Designing a minibinder for the NqrF ferredoxin domain

How can a small helical protein grip a surface that is partly oily and partly polar? This site, on the 2Fe-2S ferredoxin-type domain of Na(+)-translocating NADH-quinone reductase subunit F from Chlamydia felis, mixes leucines and prolines with serines and an aspartate. A binder must cover the nonpolar groups without stranding polar ones away from water.

Target sequence: CKLKINNDDSLTKTVDSGHSLLSSLLDSGIPIPSPCGGKATCKQCKVKIVKGADQPLETDRATFSKRQLEQGWRLSCQTKVQHDMNLEIEERY

Starting binder, 84 residues: SNMSLEEIREKLSKFYDKEAVEALIKEAEKSERAQMYLEWGAEHGGSYLEGIINALMDAANPEAREVAKRLMKIIVEYIKRKQQ

Here is the predicted structure of the unmutated complex.
């Protein structure tokens, strides 16, 4: 699967499907906050999926407003990589 | 910007004891991947470091899992010493 980041082809990462978006981004060298370790309790692993966002999970609905969900906000630790995605990530957290 | 190993040592010393910090630094000397993870933790704090290491235990890349496992072992040993 291809993860295109910040509309920048030079930042595109090739990752295996079937693993969390959080772990895939971390392995690709992209720091995402996750003090709970991917348990969806700290709600800090936020990413914006601008293309290819799946339906929100209950954990996403508990974290984000309806407008944020429509914009593609998701918890990356609860998002499984199953297809190509375009992401917006703020690199200076 | 890339942080020197001495900067990483200084910042990690705020969260861990000397024994743990020296073990973590030795891992960074052997692995650019370990240094990258420790730099992230040094910038953001110990719980951040522990969180990303824990998430990387499930990464698809076995090299990332191996490095995460080695760093986690050091941190767990530190935690055990503090819980005596």
């Amino acid at each position: 699967c291809k993860l295109k980041i910040n509309n920048d082809d030079s930042l595109t990462k090739t990752v295996d499907s079937g693993h969390s978006l959080l772990s895939s981004l971390l392995d690709s060298g992209i720091p995402i906050p996750s003090p709970c370790g991917g348990k969806a309790t700290c709600k800090q692993c936020k990413v914006k999926i601008v293309k290819g966002a799946d339906q929100p999970l209950e954990t996403d609905r508990a974290t984000f407003s309806k407008r944020q969900l429509e914009q593609g906000w998701r918890l990356s630790c609860q998002t499984k990589v199953q297809h190509d995605m375009n992401l917006e990530i703020e690199e200076r957290y | 910007s890339n942080m020197s190993l001495e900067e990483i040592r200084e910042k990690l010393s705020k969260f861990y004891d000397k024994e743990a910090v020296e073990a973590l630094i030795k891992e960074a000397e052997k692995s650019e991947r370990a240094q990258m993870y420790l730099e992230w933790g040094a910038e953001h704090g110990g719980s951040y470091l522990e969180g990303i290491i824990n998430a990387l235990m499930d990464a698809a890349n076995p090299e990332a899992r191996e490095v995460a496992k080695r760093l986690m072992k050091i941190i767990v040993e530190y935690i055990k010493r503090k819980q005596q």

Every structure and outcome here is computed, and none is a laboratory measurement. Mutations are always in the binder, and each mutant is built on and compared with the running best. That is initially the starting design, which has no reliably modelled position on the target.

1. What verdict does W40->V get for binding the target? Prediction: unfavourable; binding goes down. A large aromatic side chain in helix 3 becomes a small branched one. Neither version docks convincingly, so contacts cannot explain the loss.

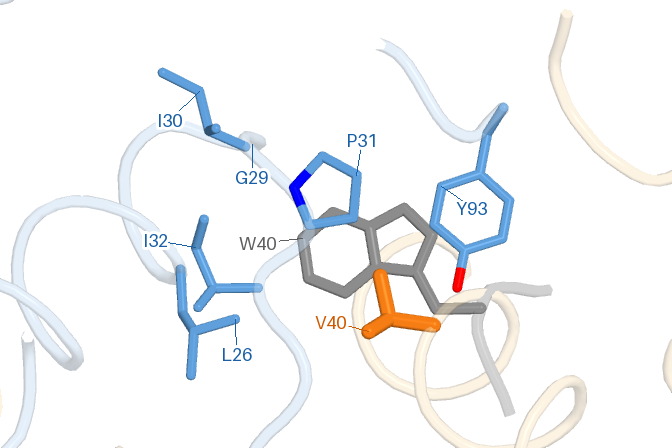
W40->V near target L26, G29, I30 and P31, with the old side chain gray, the new one orange and target residues blue. Only one of the repeated predictions is pictured each time, with dashes for its possible hydrogen bonds; the text goes by what most predictions agree on, which may be fewer bonds.

2. Does the D58->W mutant bind better or worse than the running best? Prediction: worse; binding drops. Helix 4 trades a negative charge for a bulky ring, and the binder still finds no definite placement.

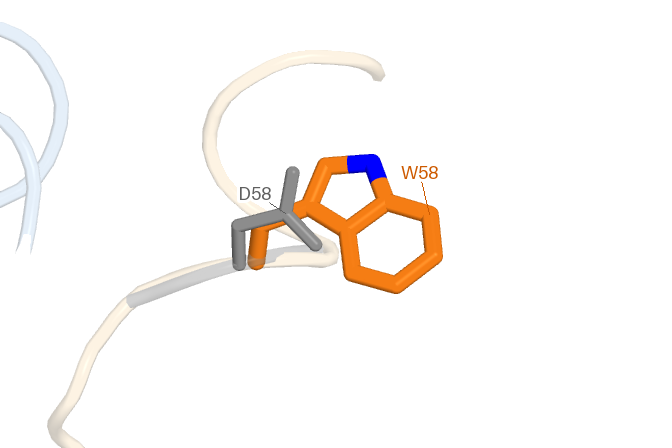
D58->W, with no target residue close enough to be drawn.

3. Does L56->V + N61->R make the association less stable? Prediction: yes, it becomes less stable. The pair shortens a nonpolar side chain in helix 4 and adds a positive charge to the following loop. Docking stays uncertain, and neither mutation can be singled out.

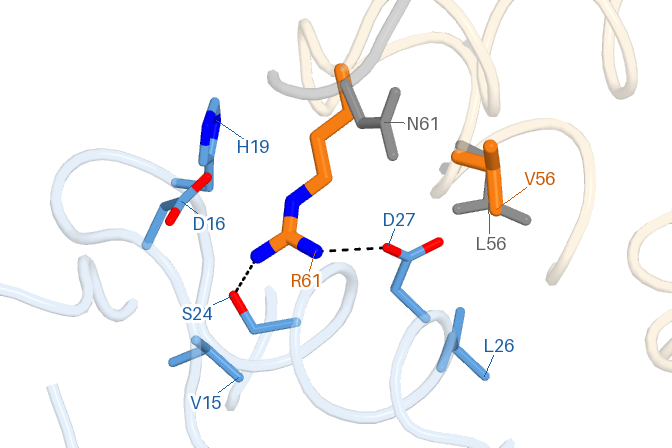
L56->V + N61->R near target H19, S24, L26 and D27, with the old binder laid onto the new pose.

4. Is R33->Q + G51->N likely to gain or lose affinity? Prediction: likely to lose it. Helix 3 gives up a positive charge, and a glycine in helix 4 becomes an amide-bearing residue. There are no trustworthy contacts to show which matters.

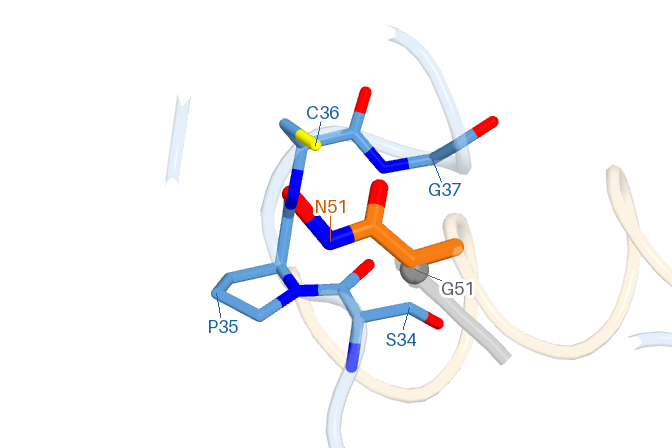
G51->N near target S34, P35, C36 and G37.

5. Would N54->H be worth keeping for binding? Prediction: not especially; binding barely changes. One polar residue replaces another in helix 4, leaving the binding mode unresolved.

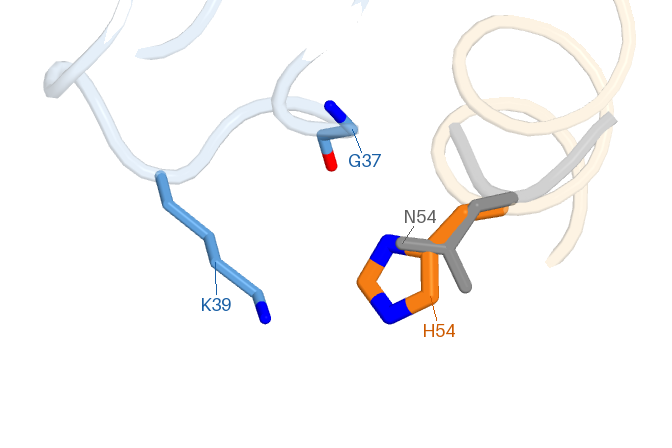
N54->H near target G37 and K39.

6. Is R33->K + W40->Y expected to enhance or reduce affinity? Prediction: expected to reduce it. These helix 3 swaps preserve a positive charge and an aromatic ring, but neither design docks clearly enough to reveal a cause. The starting design remains the running best.

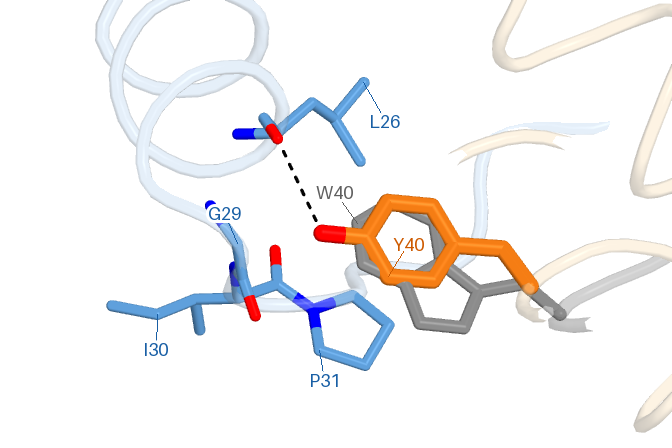
W40->Y near target L26, G29, I30 and P31.

7. What is the verdict on D58->N? Prediction: unfavourable; binding goes down. This helix 4 mutation removes the charge while roughly preserving shape. Both replacements for D58 fare worse, though the still uncertain placement offers no explanation.

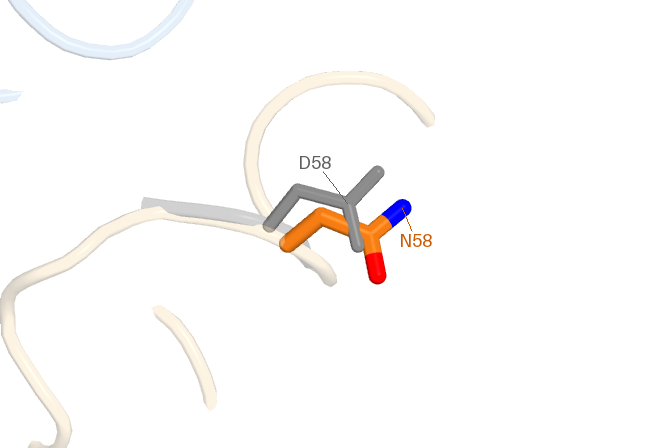
D58->N, with no target residue near enough to be drawn.

8. Does Y48->F bind better or worse than the running best? Prediction: far better; binding improves greatly. The binder now docks in a defined way, with F48 of helix 4 resting against target P31, I32 and P33. Only a hydroxyl is removed, which suggests that this nonpolar patch welcomes a plain ring but offers little to a polar tip. This mutant becomes the running best.

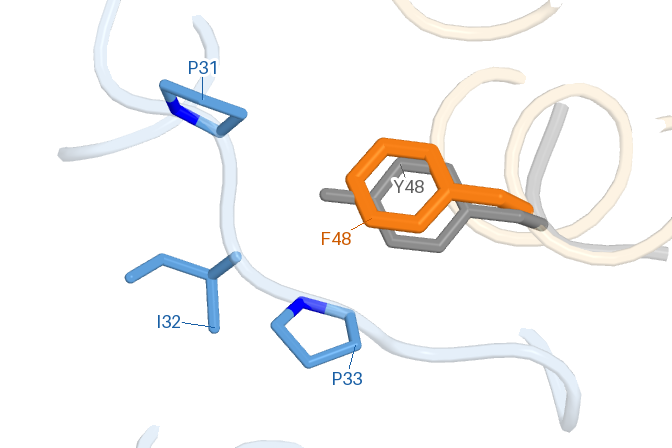
Y48->F near target P31, I32 and P33.

9. Does A60->P make the association less stable? Prediction: yes, it becomes less stable. In the loop after helix 4, alanine touches target D16 and H19, whereas proline meets H19, S24 and D27. Meanwhile binder L56 and N61 lose contact with target D27, including N61's hydrogen bond. The stiffer loop may hold these neighbours poorly, so A60 stays.

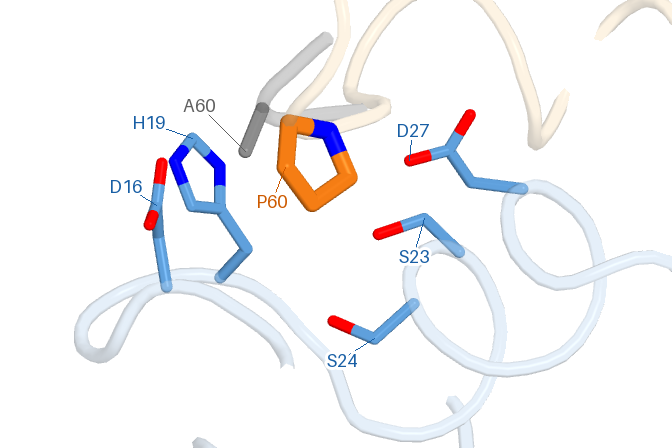
A60->P near target D16, H19, S24 and D27.

10. Is F48->Y + N61->R likely to gain or lose affinity? Prediction: likely to lose a great deal. Defined docking disappears, taking with it F48's contact with target P31 to P33 and N61's hydrogen bond to target D27. The restored hydroxyl is a plausible cause given mutant 8, although the arginine may contribute.

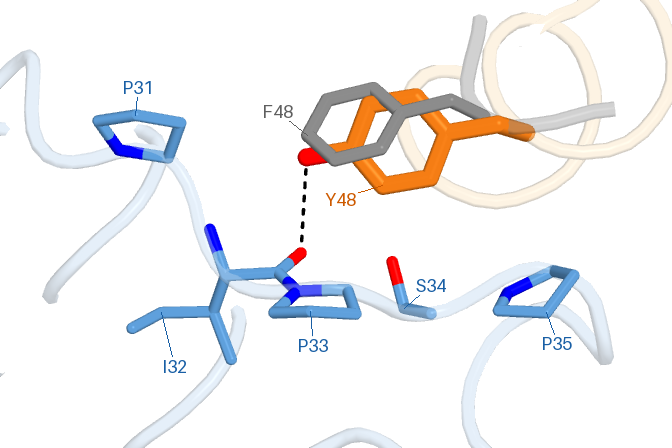
F48->Y near target P31, I32 and P33.

11. Would R33->I + A55->E be worth keeping? Prediction: no, binding declines sharply. In the running best, R33 forms a salt bridge with target D27 and a hydrogen bond to its backbone, while A55 in helix 4 sits against target L22. The mutant no longer docks reliably. Isoleucine cannot make those bonds, and glutamate would put charge beside a leucine, so either could be responsible.

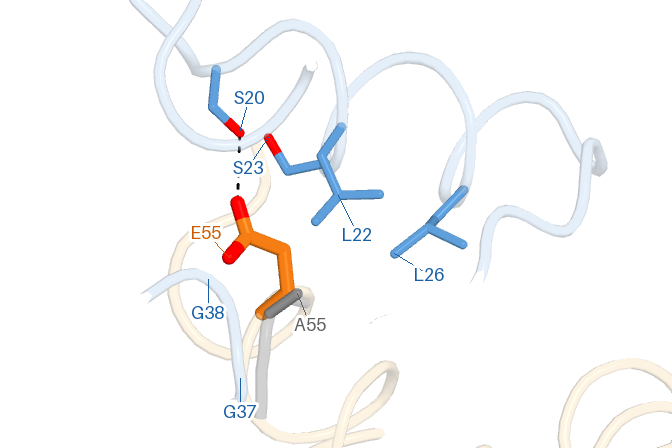
A55->E near target L22, S23 and L26.

12. Is N61->R expected to enhance or reduce affinity? Prediction: expected to reduce it. The loop residue still touches target D27, but exchanges a hydrogen bond for a salt bridge. Opposite charges do not guarantee a gain: in this setting, the pairing may not repay the cost of ordering and partly dehydrating a long side chain.

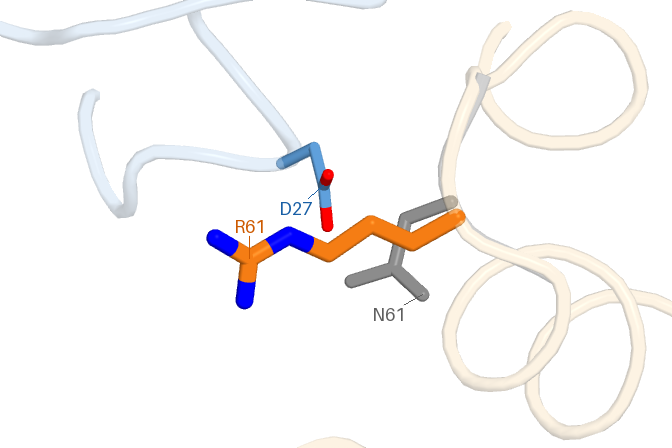
N61->R near target D27.

13. What verdict does F48->W + A60->T get? Prediction: strongly unfavourable; binding falls steeply. The binder loses its settled placement, including F48 against target P31 to P33 and A60 against target D16 and H19. Tryptophan may be too large for the patch, or branched threonine may disturb the loop; the pair cannot distinguish these.

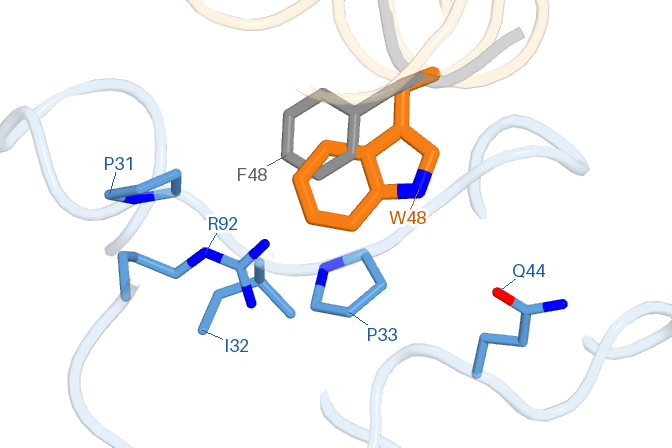
F48->W near target P31, I32 and P33.

14. Does R33->Q bind better or worse than the running best? Prediction: far worse; binding drops heavily. Glutamine only grazes target D27, where arginine provides both a salt bridge and a backbone hydrogen bond. This single mutation suggests that arginine's reach and charge anchor helix 3.

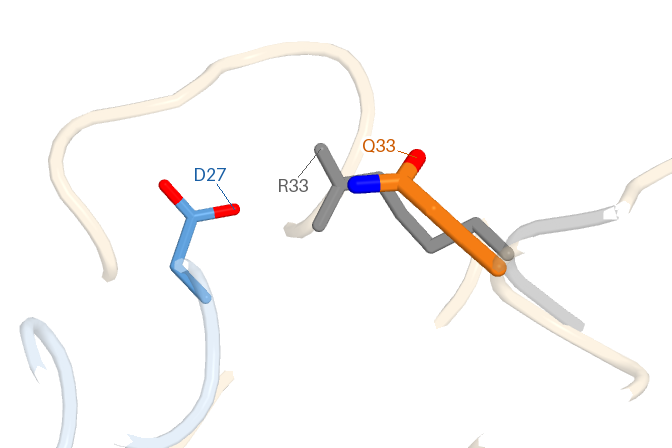
R33->Q near target D27.

15. Does M36->Q make the association less stable? Prediction: yes, it becomes less stable. Methionine in helix 3 lies against target G29, while glutamine keeps no consistent contact. Binder R33 also loses its hydrogen bond to the backbone of target D27. Glycine leaves the main chain accessible, and methionine probably covers it better than a water-seeking amide does.

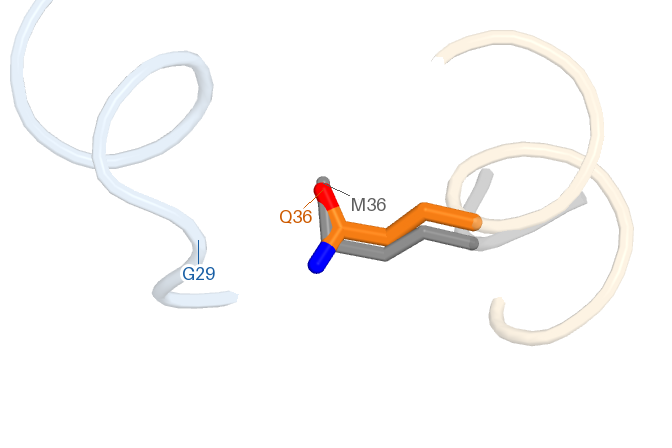
M36->Q near target G29.

16. Is I52->T + N61->R likely to gain or lose affinity? Prediction: likely to gain it. In helix 4, threonine keeps isoleucine's contact with target L26. R61 replaces the hydrogen bond to target D27 with a salt bridge, and binder A59 now touches D27 too. Since N61->R alone is unfavourable, the smaller T52 may let the helix and loop sit better with arginine present, though I52->T is untested alone. Both mutations enter the running best.

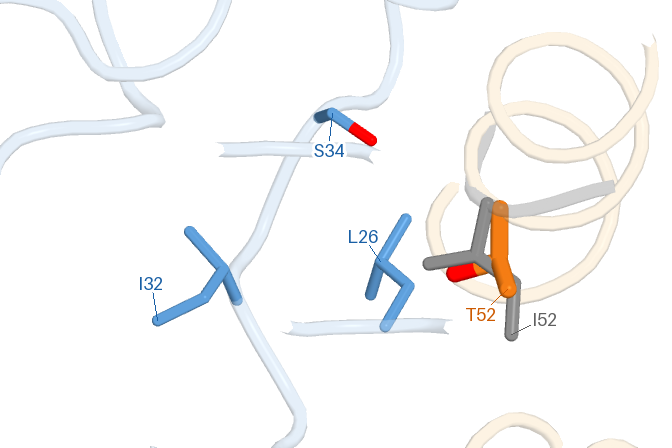
I52->T near target L26, I32 and S34.

17. Would A60->P be worth keeping in this background? Prediction: yes, binding improves greatly. As in mutant 9, position 60 moves from target D16 and H19 to H19, S24 and D27. This time its neighbours gain contacts: binder D58 and R61 form backbone hydrogen bonds with target S23 and D27, respectively, and A64 in helix 5 reaches D27. With T52 and R61 present, proline plausibly fixes the loop in a complementary shape. It is kept.

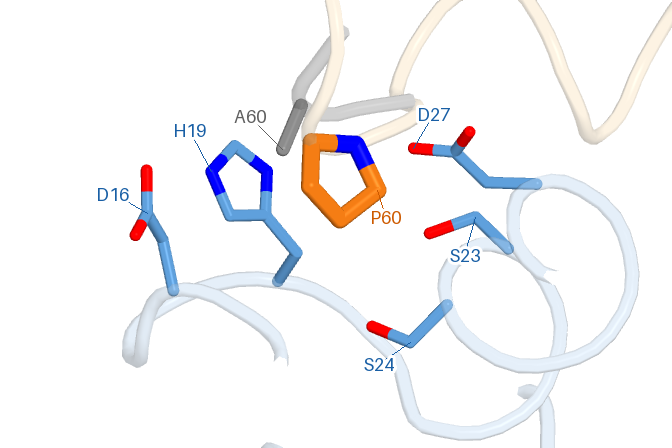
A60->P near target H19, S23, S24 and D27.

The overall best design carries Y48->F + I52->T + A60->P + N61->R. It has a confidently modelled interface and is predicted to bind far better than the start.

Final binder: SNMSLEEIREKLSKFYDKEAVEALIKEAEKSERAQMYLEWGAEHGGSFLEGTINALMDAPRPEAREVAKRLMKIIVEYIKRKQQ

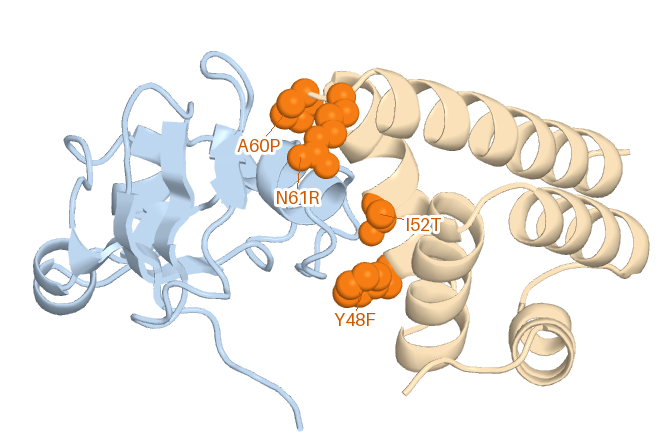
The final complex, with the target pale blue, the binder pale orange and side chains that differ from the start as orange spheres.

What does this target want from a binder? The predictions favour phenylalanine at 48 against target P31 to P33, and arginine at 33 bonded to the side chain and backbone of target D27. Nonpolar cover comes from M36 on target G29, W40 on target L26 and G29 to P31, A55 on target L22, and L56 on target L26 and D27. The smaller T52 also meets target L26.

Around target D27, the predictions favour proline at 60 and arginine at 61 in combination with T52, since either loop mutation alone fares worse. Loop shape appears important: the final model has backbone hydrogen bonds from D58 to target H19 and S23 and from R61 to target D27, without R61's earlier salt bridge.

The predictions argue against tyrosine at 48 and glutamine at 33 or 36. Valine at 40 and tryptophan or asparagine at 58 also fare worse, though only in the uncertainly docked starting design. Tryptophan at 48 and glutamate at 55 are suspect, but each is tested only alongside another mutation.